# Designing a minibinder against a rhodanese domain-containing protein

The binder covers a surface of helices, strands and loops on a rhodanese domain-containing protein from Gammaproteobacteria, where nonpolar side chains lie among charged and polar ones. All structures and binding effects described here are computed, and none has been measured.

Target sequence: MKVMYRFYQLVIVLSLFTMTACGLKSNLKADLPDKKRTELELYLTATEAYDLLKKDGKNILFIDVRTQAEVVSLGMPTFADANVPYLRKKQNENKKDLVVVNNDFVPAVEARLKEKGLHKQSTVLLICHQGNRSARATNALAGVGYKKVYHVTDGVTGWKKSDLPWADDTQ

Starting binder, 69 residues: DELEELSDDEFDTLREIVEVHIEDNGEEDLPAGVDLGDREAFIEFLRRHRERYREFIEGAVRLHRRRLQ

Co-folded model of the target and the binder:
Amino acid sequence: MKVMYRFYQLVIVLSLFTMTACGLKSNLKADLPDKKRTELELYLTATEAYDLLKKDGKNILFIDVRTQAEVVSLGMPTFADANVPYLRKKQNENKKDLVVVNNDFVPAVEARLKEKGLHKQSTVLLICHQGNRSARATNALAGVGYKKVYHVTDGVTGWKKSDLPWADDTQ
Amino acid sequence: DELEELSDDEFDTLREIVEVHIEDNGEEDLPAGVDLGDREAFIEFLRRHRERYREFIEGAVRLHRRRLQ
Repeated sequence: MKVMYRFYQLVIVLSLFTMTACGLKSNLKADLPDKKRTELELYLTATEAYDLLKKDGKNILFIDVRTQAEVVSLGMPTFADANVPYLRKKQNENKKDLVVVNNDFVPAVEARLKEKGLHKQSTVLLICHQGNRSARATNALAGVGYKKVYHVTDGVTGWKKSDLPWADDTQ
Repeated sequence: DELEELSDDEFDTLREIVEVHIEDNGEEDLPAGVDLGDREAFIEFLRRHRERYREFIEGAVRLHRRRLQ
């Protein structure tokens, strides 16, 4: 009986040590606002995203998930492969405008993967204005089985603040 | 005042951007009982928050006035 009790004590101590190590990594990510956190926990700042895209961009689908109105009026990152809005306006039955999730978001991302010669297991990188929509968009992709979806936590705000390449495509 | 002189296209573009921004980031700055679907209320909201939305205002204006040139 005493040998079993001491073995149990050792297992408990090892479990606590493991939890402490996991807690330390969680503390390094604790500075992100909750709205920017994702199920996959894959995060890049704008400068980290730019460095990755320079190195490996042909193997990454980089999507701006802002509205078309934002992109056409303000531009988007030069490296972005496409604009695929996550939120859109919808007029309801009472002619009242609503902001809703774009039901075509996931299929449109899938189409852009195919167009670039990529697949569901490829790296996807999402950017929006400040990192809130892109976190939600990441979770939408994770919910259908995507495993390598990053988002830019400081958004195009961070991208422009860091003076990274920008395309203003006002027509 | 530039906000009073917005064309219908400029106003529609700007309202879409701002409404999505509010939905995405929260609306803690909205006065109680304000209907942003009303043009006058929306313009007054933007006037009150001009610096926060300056980039959006300038972008919407630039987009539509560039096409006229």

The binder's first helix lies along target A69, K89, V99 and R133, and its second reaches target L74, H129 and T170. Each trial makes one replacement in the template, the best design so far, which is initially the starting binder.

## Trial 1: E19W

Binder E19, in the first helix, forms a salt bridge with target K89. The E19W variant is predicted to bind neither better nor worse than the template. Tryptophan rests against target K96 and L98, perhaps offsetting the lost charge pair.

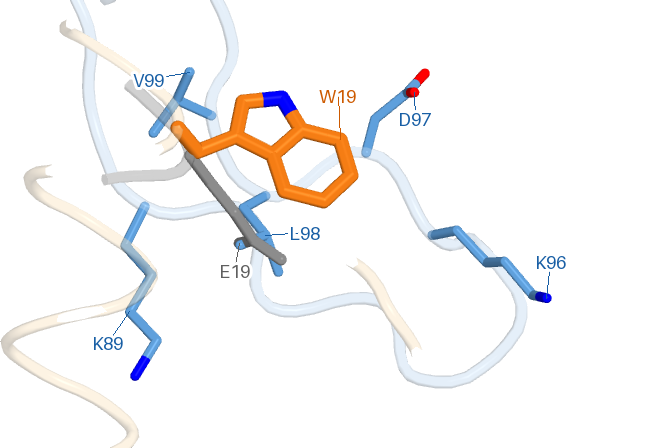
E19W with target K89, K96, D97, L98 and V99; the old side chain is gray, the new one orange and the target's residues blue. Each close-up shows one of several predicted models, with close polar atoms joined by dashes; the text counts only contacts that most of the models share.

## Trial 2: R62A

Binder R62, in the second helix, only grazes target S73 and L74. With R62A, predicted recognition of the target continues unaltered. Alanine makes no lasting contact, suggesting that arginine contributes little in this template.

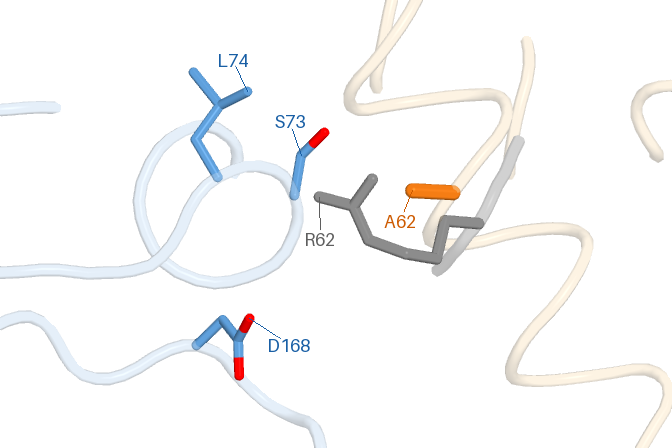
R62A with target S73, L74 and D168.

## Trial 3: D24I

Binder D24, in the first helix, touches target N132 and holds R133 through a salt bridge and a backbone hydrogen bond. D24I has no appreciable effect on modelled binding. Isoleucine contacts target L87, N132, R133 and R136, while binder H21 gains hydrogen bonds to target E70 and R133, which together may compensate.

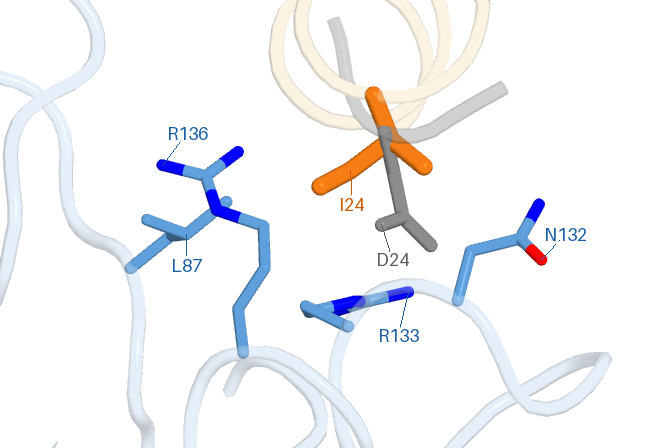
D24I with target L87, N132, R133 and R136.

## Trial 4: E19Y

Tyrosine replaces binder E19, the partner of target K89. In the model, this variant looks about as good a binder as the template. The ring lies against target D97, apparently an even exchange for the salt bridge.

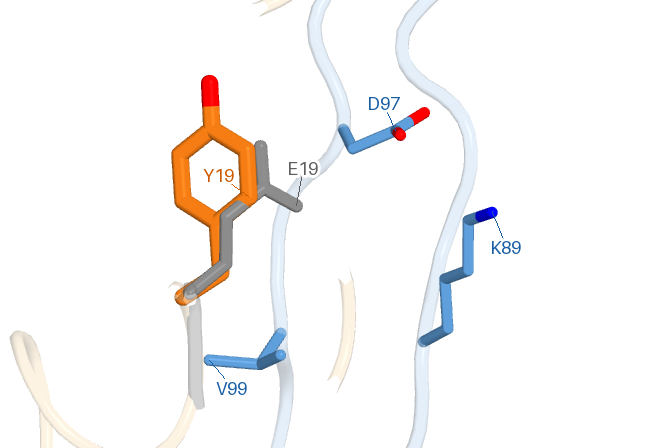
E19Y with target K89, D97 and V99.

## Trial 5: E19F

Phenylalanine replaces the same glutamate, again removing the bridge to target K89. Recognition is expected to stay much the same. The ring meets target K89 and D97, and the three aromatic replacements together suggest that the charge pair is dispensable.

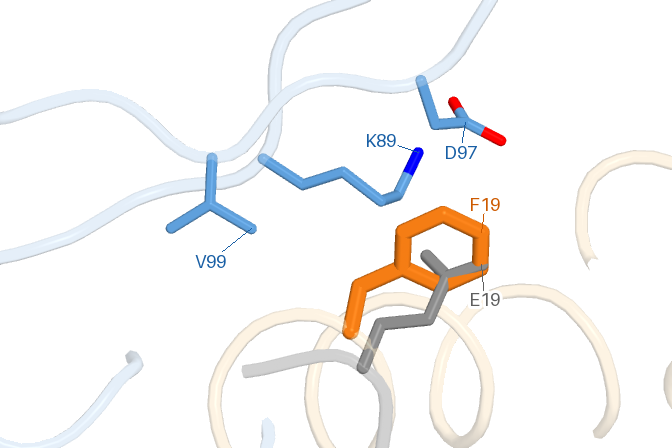
E19F with target K89, D97 and V99.

## Trial 6: V20Y

Binder V20, in the first helix, nestles among target T67, L87, V99 and R133. V20Y is strongly unfavorable for predicted binding. Tyrosine hydrogen-bonds to the backbone of target R88 and K89 but loses R133, and binder E16 leaves target A69. The ring is probably too large for a site that suits valine.

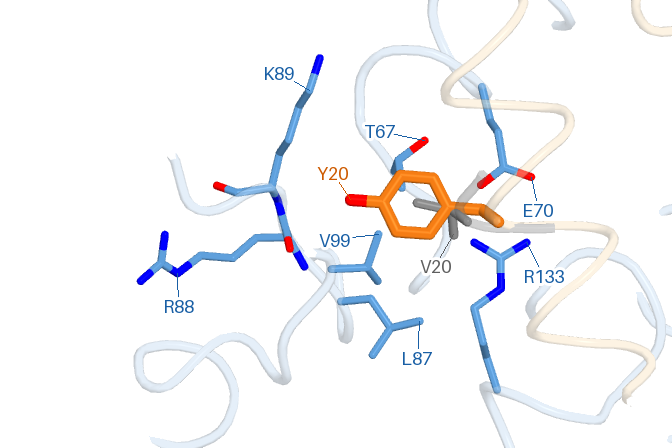
V20Y with target T67, L87, R88, K89, V99 and R133.

## Trial 7: E16D

Binder E16, in the first helix, lies against target A69 and K89. The E16D variant is computed to bind about as well as the template. The shorter aspartate forms a salt bridge with target K89, a gain possibly cancelled by losing A69 and approaching the similarly charged D97.

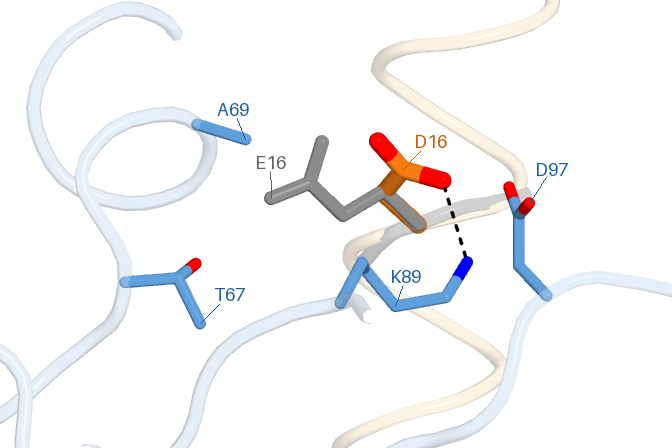
E16D with target A69, K89 and D97.

## Trial 8: R62Y

Tyrosine replaces binder R62, with its light contact on target S73 and L74. Predicted recognition deteriorates. The tyrosine touches target T170 and hydrogen-bonds to its backbone, while binder R66 no longer lies against that threonine. The two side chains may compete for the same surface.

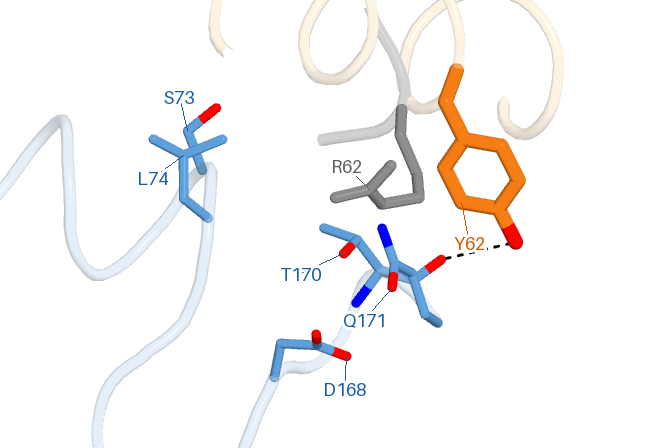
R62Y with target S73, L74 and T170.

## Trial 9: N25Q

Binder N25, in the first helix, hydrogen-bonds to target N132. N25Q has essentially no computed effect on binding. Glutamine bonds instead to target Q130 and, through a backbone hydrogen bond, to K35, so one polar arrangement seems to substitute for another.

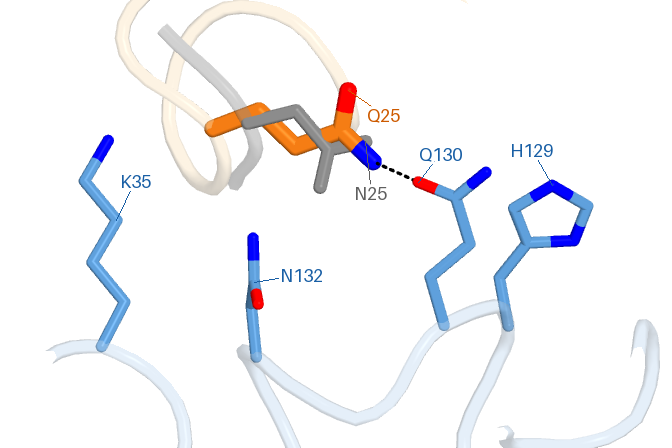
N25Q with target K35, Q130 and N132.

## Trial 10: R66Y

Binder R66, in the second helix, touches and hydrogen-bonds to target T170. The R66Y variant is predicted to be a better binder and becomes the template. Tyrosine keeps the contact without the hydrogen bond, perhaps because a rigid ring covers the threonine well. Neighboring contacts also change: binder T13 reaches target A69, binder E55 trades target L74 for a hydrogen bond to H129, and binder L63 leaves target V72 and S73.

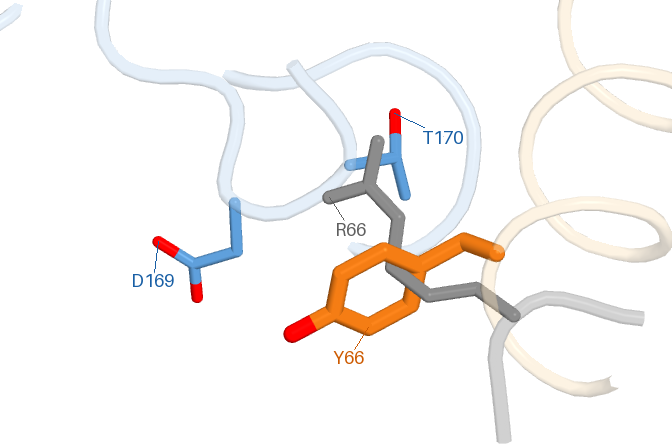
R66Y with target D169 and T170.

## Trial 11: F56E

Binder F56, in the second helix, rests on target L74 and H129. With F56E, modelled recognition is about the same. Glutamate only brushes L74, but the binder shifts, and its H21 and D24 both reach target H129. This repositioning may mask the loss of the ring.

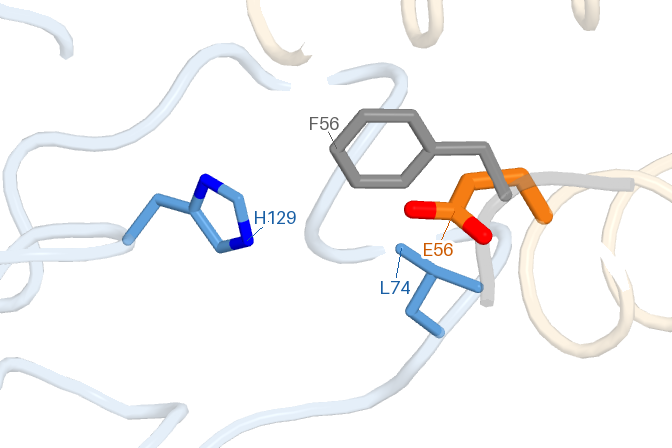
F56E with target L74 and H129.

## Trial 12: Y66M

Methionine replaces binder Y66, which lies against target T170. Y66M is unfavorable for predicted binding. Methionine still touches T170, so the contacts alone do not explain the decline, although a flat ring may suit this loop better than a flexible chain.

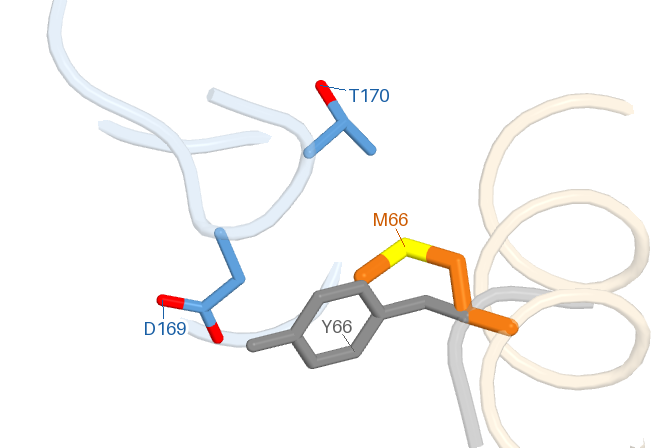
Y66M with target D169 and T170.

## Trial 13: T13I

Binder T13, in the first helix, touches target A69. The T13I variant is modelled as the better binder and becomes the template, retaining Y66. Isoleucine meets the same alanine, and binder Y66 gains contact with target D169. A wholly nonpolar side chain probably complements the alanine's methyl group better than threonine does.

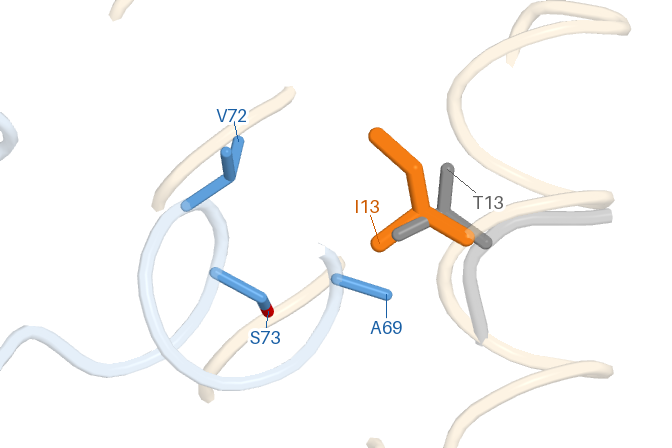
T13I with target A69, V72 and S73.

## Trial 14: R62L

In the current template, binder R62 lies against target Q171. With R62L, recognition is expected to deteriorate. Leucine barely reaches target T170 and Q171, and is plausibly too short and nonpolar to take over from arginine here.

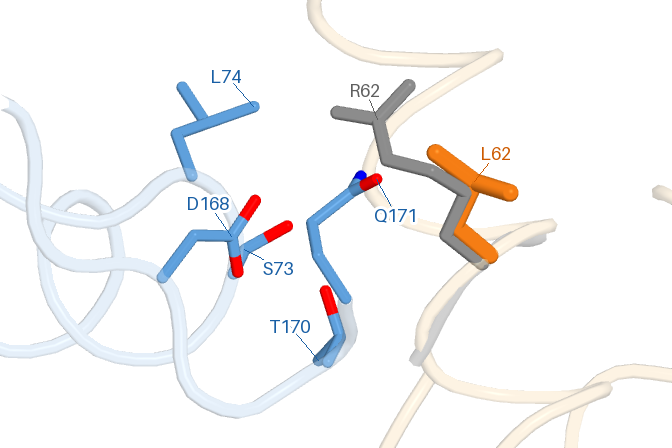
R62L with target T170 and Q171.

## Trial 15: E16A

Alanine replaces binder E16, which spans target A69 and K89. E16A is computed to be unfavorable for binding. Alanine retains only K89, and binder Y66 loses target D169. Since aspartate also gives up A69 without penalty in an earlier template, the missing negative charge beside K89 is the likelier cause.

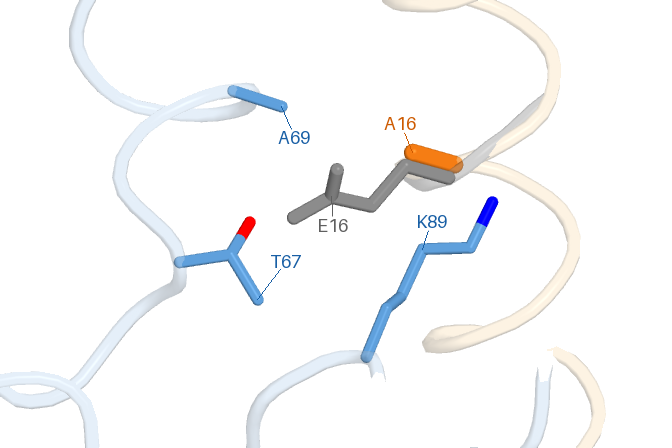
E16A with target A69 and K89.

## Trial 16: R62F

Phenylalanine replaces binder R62, the neighbor of target Q171. This variant is predicted to be a much worse binder than the template. The ring meets target T170 instead of Q171. As with tyrosine at this position, it may crowd the threonine that binder residue 66 already covers.

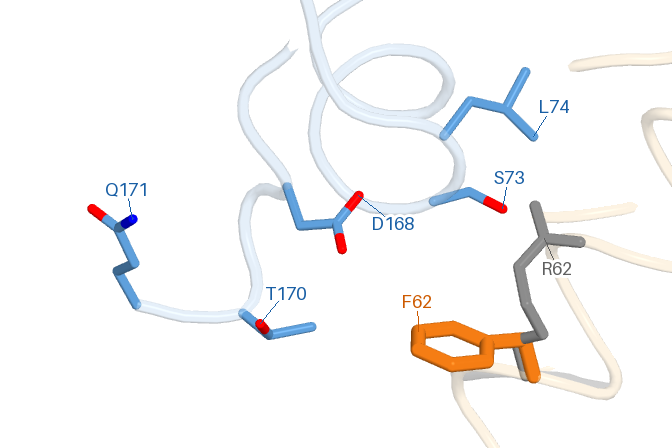
R62F with target T170 and Q171.

## Trial 17: E19I

Binder E19 pairs with target K89 but also sits near the negative charge of target D97. With E19I, predicted recognition improves, and the replacement is kept. Isoleucine contacts target K89, D97 and V99, binder R15 forms a salt bridge with D97, and binder E16 hydrogen-bonds to the K89 backbone. The aromatic replacements also remove the charge, so isoleucine's compact fit against V99 may be the difference, though they are compared with an earlier template.

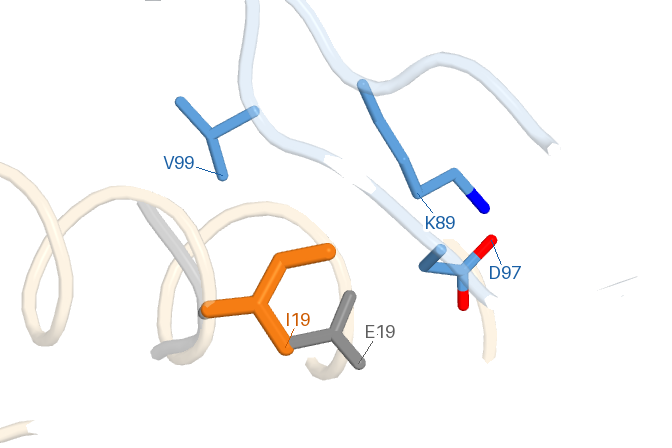
E19I with target K89, D97 and V99.

## The resulting design and the target's preferences

The best design combines T13I, E19I and R66Y. It is predicted to bind far better than the starting binder, and its interface is modelled with confidence.

Final sequence: DELEELSDDEFDILREIVIVHIEDNGEEDLPAGVDLGDREAFIEFLRRHRERYREFIEGAVRLHRYRLQ

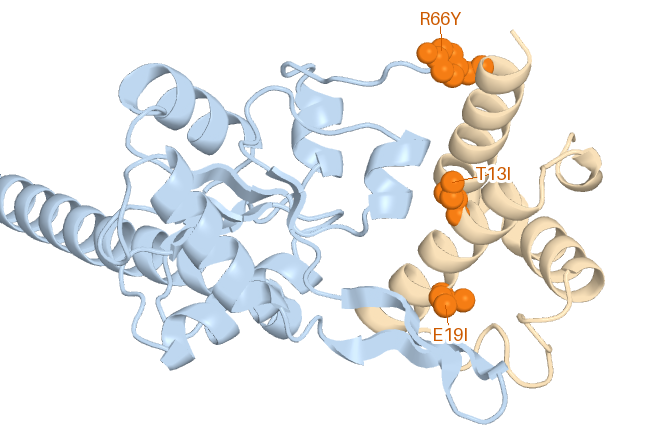
The final complex, with the target pale blue, the binder pale orange and the side chains that differ from the start as orange spheres.

Along the binder's first helix, the predictions favor branched nonpolar side chains: isoleucine at 13 against target A69, isoleucine at 19 against target K89, D97 and V99, and valine at 20 among target T67, L87, V99 and R133. They also favor an acid at 16, beside target K89. Binder R15, I17 and E23 add contacts but remain untested, while positions 24 and 25 tolerate the replacements tried.

On the second helix, the predictions favor tyrosine at 66 against target T170, with arginine retained at 62 beside target Q171. Position 56 accepts glutamate only with a shift in pose and no gain. The choices they disfavor are tyrosine at 20, alanine at 16, methionine in place of tyrosine at 66, and leucine or an aromatic ring at 62.